Fitting a nanobody to a charged, partly hydrophobic site on an immunity protein 35 domain

The chemical problem at this site was to satisfy charge and hydrophobic surface side by side. The target, an immunity protein 35 domain-containing protein (possibly just one domain of it), presented arginines, lysines and a glutamate among aromatic and aliphatic side chains, spread over helices and loops. A binder had to cover the greasy parts without stranding the charges.

Target sequence: MDQDIVMRARVMLLSANRRVVRGVEGLWIYRILTRVEPEAYGSKLAYVLVEASTSPLVRDLPERRMALLDEAVAVATALSPANPFRDKVLARALAAKRRELEGPPSAS

Starting nanobody (VHH) sequence: QVQLVESGGGLVQPGGSLRLSCAASGFTVIDYNLYWVRQAPGKGPEWLSHMKKRTGSTKYTDSVKGRFTISRDNAKNTLYLQMNSLKPDDTAVYYCVADDGGDDPSDYWGQGTQVTVSS

Computed backbone of the complex, before any changes:
């Protein structure tokens, strides 16, 4: 991983001054940081990926929504079983994936 | 701004002792769940110890139970790990972690401190 891009992600995280950075910014930050420190950032990445799958940006893009959810499940699954944050984010990702496969509620 | 800064790492001989410190700012340690985690090269991360917010009740993984002690000093807003009877297998980067117990993953991590146990 390029050390300059990792440092930029760390600076962006500090500048955002939030518990969890959300949206496109959060995805960019946490994808980069999870590659070098997966145990520290993987739960945040999984969380933000699921949230991104409900964004208006992917409302009409079911393949993009599923790709985000598949990534979230993979990231959460790679966390140590002893990580206290793992099971919650994994369950959340699996539930969202299940809902996506079911599709939207029928009007009829 | 939340920050955790570990210190107290270094080189120590087998059987020796070290005390790690984790100075916290931007939150009050008594209100957070507190953890120590280590990462050795080529190994998966190991969650060593947990101190529950408020009550201060503690848990340890079997590999360190009886040798390591987690503690906090609320007046100094600092978390500690007392490490005794150190072994070469304890060589790792040690991180402190703090979490407020919320629904979103809001855990904060320090940058780590290196502990090397070698002759």
């Amino acid at each position: 991983m390029d050390q300059d891009i990792v440092m930029r992600a760390r600076v962006m995280l500090l500048s955002a001054n939030r518990r969890v950075v959300r949206g496109v910014e959060g995805l960019w930050i946490y994808r980069i940081l999870t590659r070098v420190e997966p145990e520290a950032y993987g739960s945040k990445l999984a969380y933000v990926l699921v949230e991104a799958s409900t964004s208006p940006l992917v409302r009409d893009l079911p393949e993009r929504r599923m790709a985000l959810l598949d990534e979230a499940v993979a990231v959460a699954t790679a966390l140590s079983p002893a990580n206290p944050f793992r099971d919650k984010v994994l369950a959340r990702a699996l539930a969202a994936k299940r809902r996506e496969l079911e599709g939207p509620p029928s009007a009829s | 701004q939340v920050q955790l800064v570990e210190s107290g790492g270094g080189l120590v001989q087998p059987g020796g002792s070290l005390r790690l410190s984790c100075a916290a700012s931007g939150f009050t340690v008594i209100d957070y769940n507190l953890y120590w985690v280590r990462q050795a090269p080529g190994k998966g991360p190991e969650w060593l110890s947990h101190m529950k917010k408020r009550t201060g009740s503690t848990k340890y993984t079997d590999s360190v139970k009886g040798r390591f002690t987690i503690s906090r000093d609320n007046a100094k807003n600092t978390l500690y790990l007392q490490m005794n009877s150190l072994k070469p297998d304890d060589t790792a980067v040690y991180y402190c972690v703090a979490d407020d117990g919320g629904d979103d993953p809001s855990d904060y991590w320090g940058q780590g401190t290196q502990v090397t146990v070698s002759s």

All structures were computed, and so was every judgment of whether a mutation strengthened, weakened or preserved binding; nothing was measured. Numbering runs sequentially along each chain and follows no antibody scheme.

In the starting model, the binder's CDR3 supplied the salt bridges: D100 to target R19, D103 to K88, D104 to R19 and R22, and D107 to K44. From the same loop, P105 sat among target S43, K44, Y47 and V89. Binder Y35 in CDR1 and W47 in the framework covered target P84 and F85, while framework P45, W47 and W109 gathered around target E39. Each variant was made from, and compared with, the best design so far, which I call the reference.

Y35L/D107A was predicted to make the interface much less stable. Binder Y35 had rested against target P84 and F85, and D107 had paired with K44 and touched F85. The variant could not be placed on the target with confidence, so its contacts were unknown. It gave up an aromatic ring and a charge together, and neither loss could be singled out.

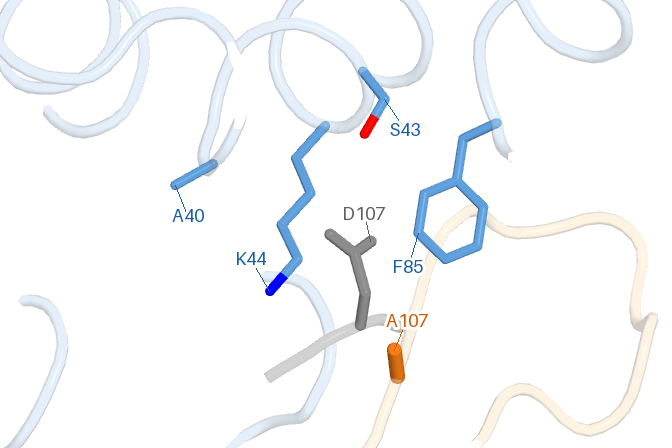
D107A beside target A40, S43, K44 and F85, with the old side chain in gray, the new one in orange and target residues in blue. Each close-up shows one of several predicted models, with close polar atoms joined by dashes; the description keeps to bonds found in a majority of the models.

With D107S, predicted binding deteriorated sharply. Serine kept the backbone hydrogen bond to target K44 and the contact with F85, but the salt bridge went, and binder Y35 also lost touch with F85. A short, neutral side chain apparently offered nothing in place of the charge pair.

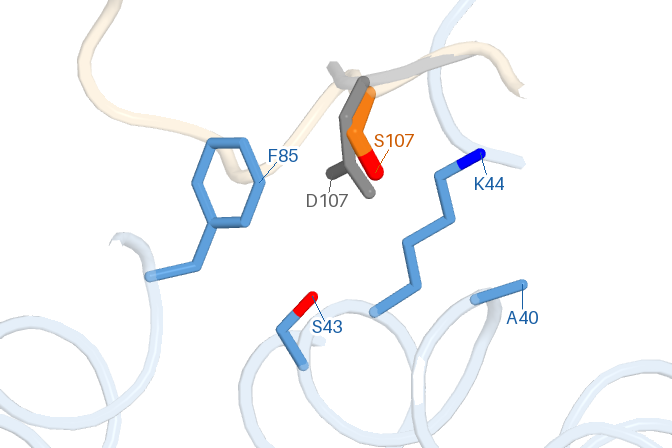
D107S with target A40, S43, K44 and F85.

Y35W/G102R made the modelled binder stickier and became the reference. Tryptophan met the same target residues as tyrosine, P84 and F85, and its larger ring may have covered them better. In CDR3, G102 had only grazed target K88, whereas arginine lay against R19, despite bringing like charges together. Either mutation, or both, could have supplied the gain.

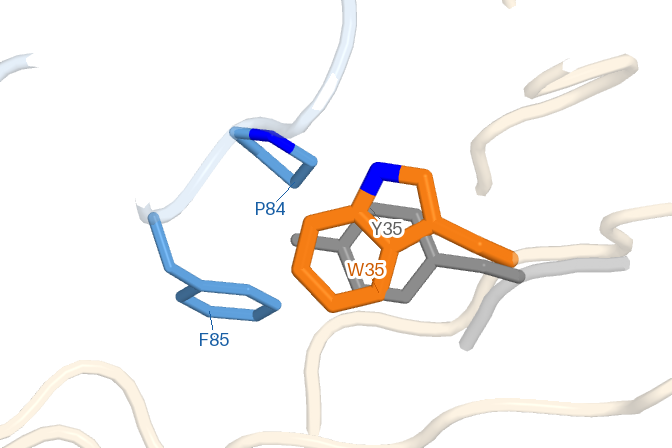
Y35W with target P84 and F85.

The D107Q variant was predicted to bind more tightly, and it too was carried forward. Glutamine gave up the salt bridge to target K44 but kept the backbone hydrogen bond and the F85 contact, and added a hydrogen bond to S43. Binder P105 also gained a backbone hydrogen bond to K44. The charge was therefore dispensable, probably because the longer amide reached a new partner and let the loop settle.

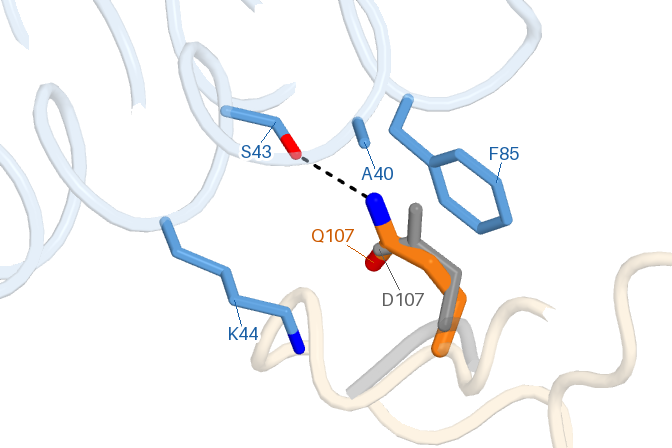
D107Q among target A40, S43, K44 and F85.

After S106E, the computed interface was far less stable. Binder S106 had hydrogen-bonded to target R19; glutamate made a salt bridge there and touched V20. Binder V97 and Y108 also picked up contacts. However, D104 lost its bridge to R19, R102 came away from that arginine, and P105 lost its hydrogen bond to K44. The new acid seemed to compete with an existing arrangement.

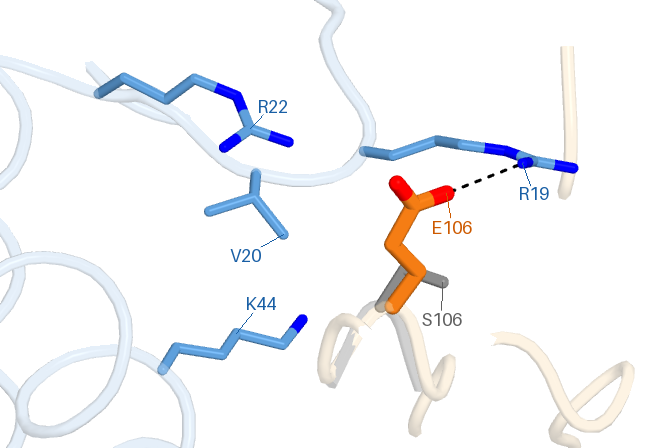
S106E with target R19, V20, R22 and K44.

Predicted binding fell steeply with D100A/D103G. These binder aspartates had formed salt bridges with target R19 and K88, respectively, which neither alanine nor glycine could make. No reliable pose emerged. Losing charge complementarity was a plausible cause, although glycine may also have loosened the loop, and the two effects could not be separated.

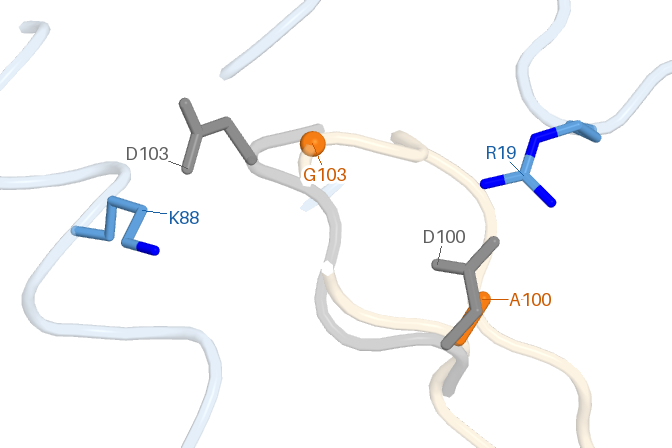
D100A/D103G laid onto the earlier design's pose, with target R19 and K88.

S106I left the binder less sticky in the prediction. Isoleucine traded the hydrogen bond to target R19 for nonpolar contact with R19, V20 and K44. Meanwhile binder D104 lost its salt bridge to R22, and P105 lost its S43 contact and its hydrogen bond to K44. The branched side chain probably made room for itself at its neighbours' expense.

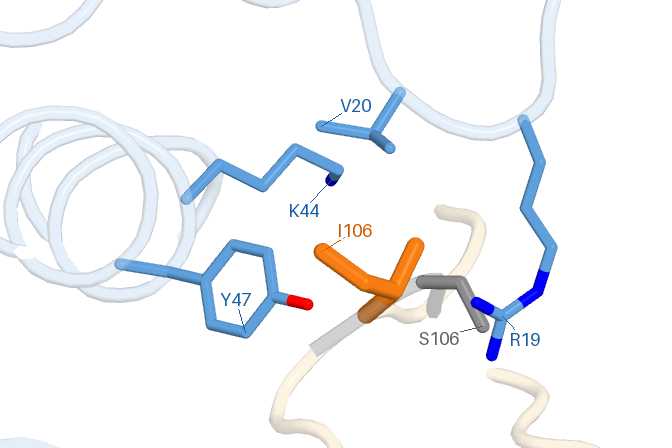
S106I with target R19, V20, K44 and Y47.

The D100E/S106E variant was expected to bind less tightly than the reference. Both glutamates bridged to target R19, and binder D104 gained a hydrogen bond to Y47, but D104 and R102 again lost their interactions with R19. The penalty was smaller than for S106E alone, so the longer acid at 100 may have partly compensated in this setting.

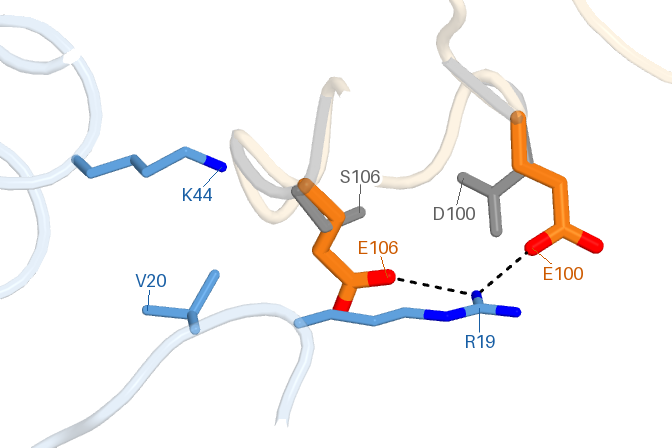
D100E/S106E with target R19, V20 and K44.

S106D also lowered the predicted stability of the interface. Aspartate replaced serine's hydrogen bond to target R19 with a salt bridge, and binder Y108 engaged R19 as well. Once more, D104 lost its bridge to that arginine and R102 its contact. Even a short acid at 106 appeared to redistribute the partners of R19 to no advantage.

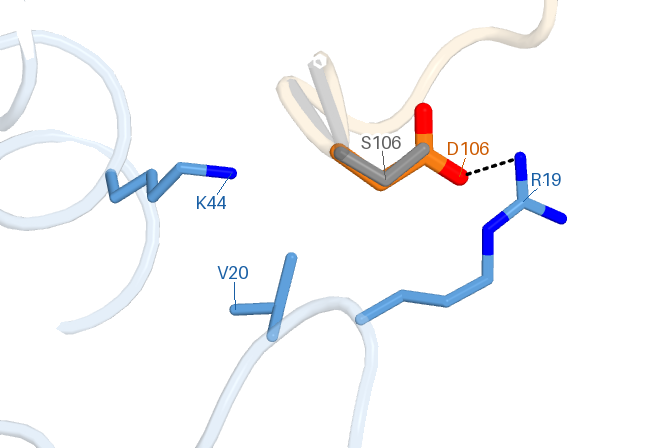
S106D beside target R19, V20 and K44.

With P105T, computed binding deteriorated badly. The binder's proline had nestled among target S43, K44, Y47 and V89, with its backbone hydrogen-bonded to K44; threonine touched only V20 and Y47. The salt bridges from binder D103 to K88 and from D104 to R19 disappeared, and new contacts arose as far away as binder Q1 and Y95. I took this to mean that the proline both filled a hollow and held the loop in register.

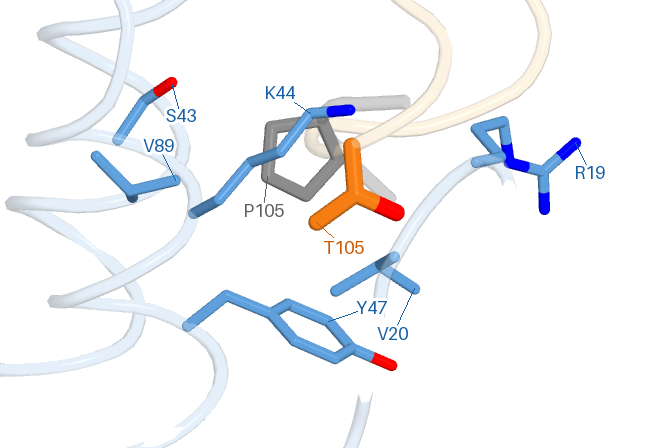
P105T with target R19, V20, S43, K44, Y47 and V89.

Q107Y rendered the modelled binder much less sticky. Tyrosine retained glutamine's hydrogen bonds to target S43 and K44 and its F85 contact, and added a hydrogen bond to the A40 backbone and packing against A40 and K44. The only evident loss was between binder P105 and target V89. The ring may have nudged the proline out of place, but the contacts did not explain so large a drop.

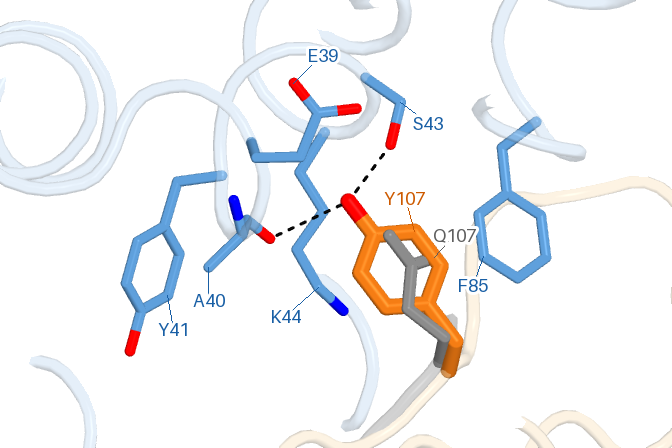
Q107Y with target E39, A40, Y41, S43, K44 and F85.

The S106G variant was predicted to bind more tightly and became the new reference. Glycine surrendered serine's hydrogen bond to target R19 and only brushed R19, V20 and K44, so no added contact accounted for the gain. Given the earlier mutations here, I inferred that a side chain at 106 got in the way, or that the loop preferred a backbone conformation most accessible to glycine.

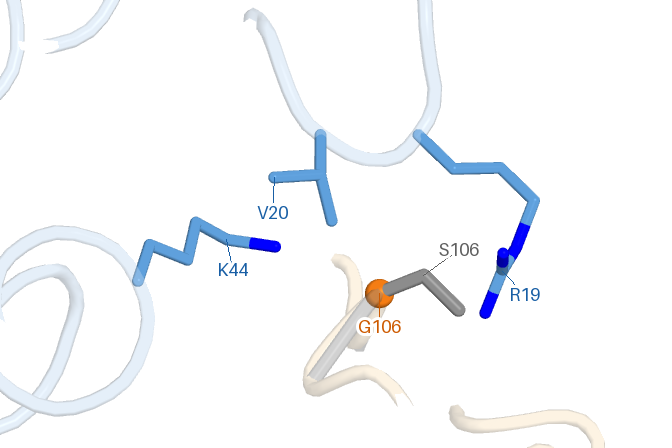
S106G with target R19, V20 and K44.

The interface after D104W was computed to be less stable. The binder's aspartate had bridged target R19 and R22 while lying against V20 and Y47; tryptophan made only glancing contact with R19. Binder G106 and Y108 formed hydrogen bonds to R19, but R102 lost its contact there and P105 its bond to K44. A large neutral ring seemed a poor substitute for a carboxylate shared between arginines.

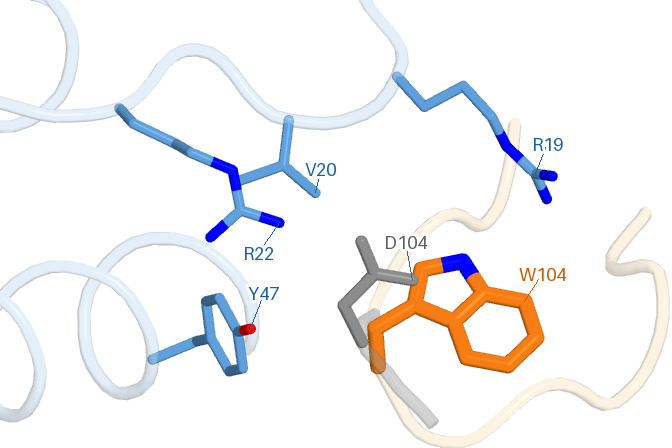
D104W with target R19, V20, R22 and Y47.

Predicted binding dropped heavily with G106P. Proline made fuller contact with target R19 and V20 than glycine had, but binder D103 lost its salt bridge to K88, and P105 lost its S43 contact and K44 hydrogen bond. Added bulk and a restricted backbone probably distorted the turn, consistent with either explanation for the preference for glycine.

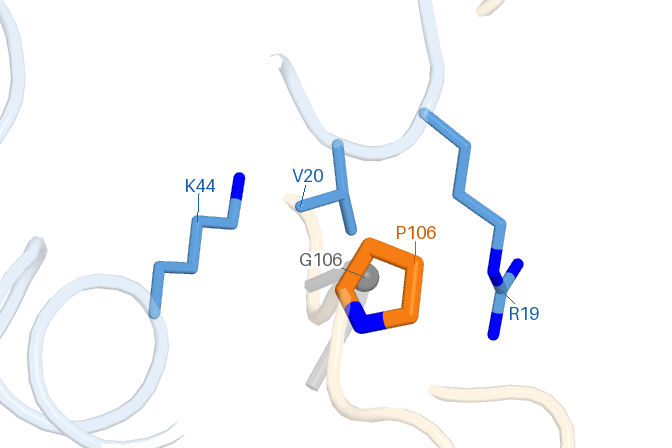
G106P beside target R19, V20 and K44.

D99L/D100H made the binder far less sticky by prediction. Binder D99 had lain against target F85, and D100 had paired with R19. Leucine might seem a natural neighbour for phenylalanine, but the variant had no trustworthy docked structure in which to check. As with D100A/D103G, the acid at 100 was removed alongside another residue, which implicated it without isolating it.

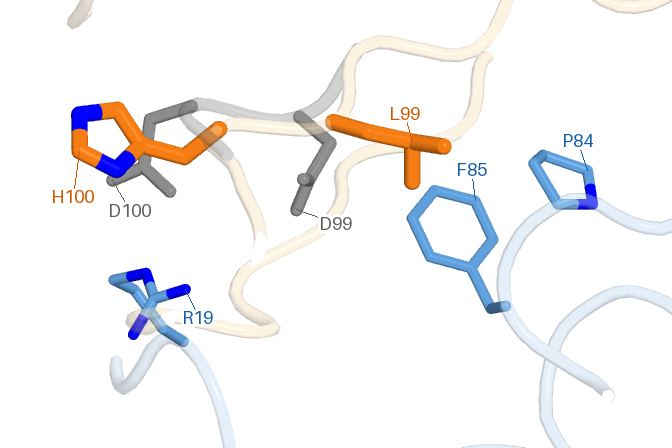
D99L/D100H laid onto the earlier design's pose, with target R19, P84 and F85.

The W35K variant was expected to bind much more weakly. The binder's tryptophan had covered target P84 and F85, and with lysine the complex could not be modelled convincingly. A flexible, charged side chain was presumably ill suited to this nonpolar patch, which both tyrosine and tryptophan had met with a flat ring.

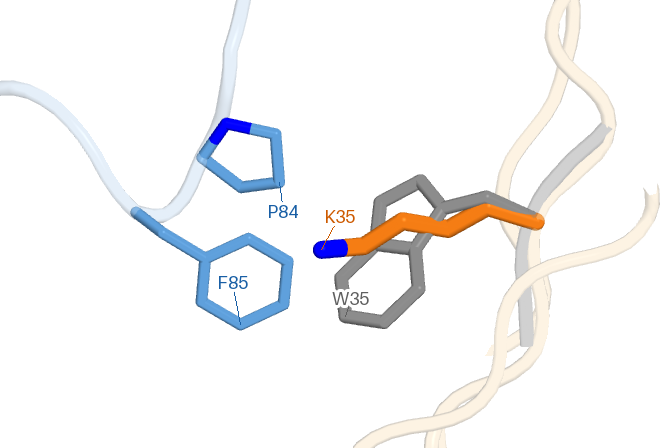
W35K laid onto the earlier design's pose, with target P84 and F85.

Q107T greatly destabilized the modelled interface. Threonine kept the backbone hydrogen bond to target K44 and the F85 contact but lost the bond to S43. Binder P105 lost its own bond to K44, while Y108 gained contact with R19. Like serine, threonine was probably too short to give a useful polar interaction here.

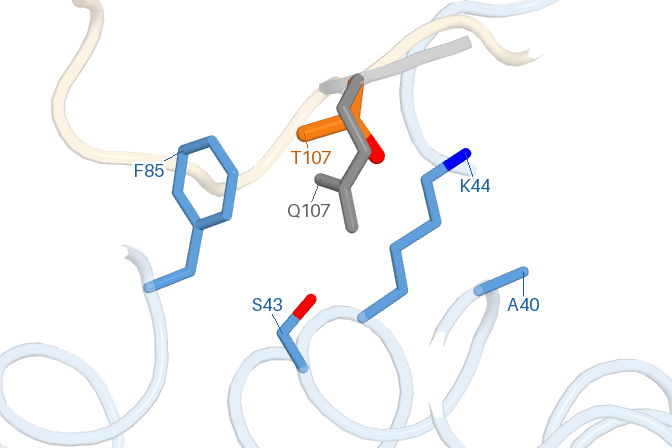
Q107T with target A40, S43, K44 and F85.

With R102K, predicted binding held about steady, and the reference kept its arginine. Lysine lay against target R19 in the same way, with the same closeness of like charges. The guanidinium group was apparently not essential, although this did not show whether a long basic residue was any better than the original glycine.

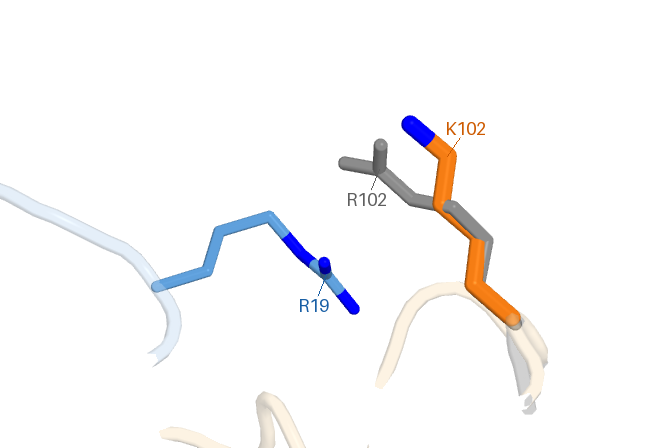
R102K beside target R19.

Q107I left the binder much less sticky in the computation. Isoleucine preserved the K44 backbone hydrogen bond and F85 contact on the target, but its side chain could not hydrogen-bond to S43. Binder D104 gained a backbone bond to R19 but left V20, while P105 left S43 and W47 lost its packing against E39. Nonpolar, branched bulk seemed to unsettle the interface well beyond position 107.

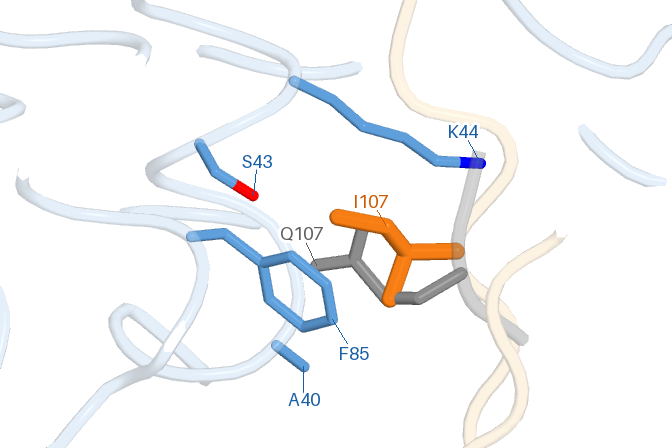
Q107I among target A40, S43, K44 and F85.

The best design overall was Y35W/G102R/S106G/D107Q. It had a confidently modelled interface and was predicted to bind far better than the starting nanobody.

Final sequence: QVQLVESGGGLVQPGGSLRLSCAASGFTVIDYNLWWVRQAPGKGPEWLSHMKKRTGSTKYTDSVKGRFTISRDNAKNTLYLQMNSLKPDDTAVYYCVADDGRDDPGQYWGQGTQVTVSS

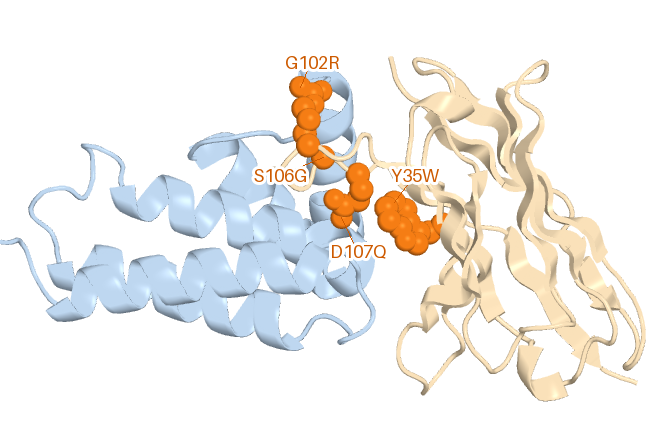
The whole final complex, with the target in pale blue, the binder in pale orange and side chains that differ from the start as orange spheres.

Taken together, the predictions favored an aromatic residue at binder position 35 over target P84 and F85, with tryptophan in the best design, although its gain was never separated from that of G102R. Binder P45, W47 and W109 continued that surface toward target E39 and A40, but were never varied. Facing the target's basic residues, the predictions favored keeping D104 for R19 and R22 and, on evidence from paired mutations only, acids at 100 for R19 and 103 for K88. Arginine and lysine served about equally at 102.

In the rest of CDR3, the predictions favored proline at 105 against target S43, K44, Y47 and V89, glycine at 106, and glutamine at 107, slender and polar enough to reach S43 while its backbone held K44. They disfavored lysine at 35, tryptophan at 104, threonine at 105, acids or bulk at 106, and small neutral, branched or aromatic residues at 107. A new contact at the mutated position was often a poor bargain when it cost P105 its seat or D104 its salt bridges.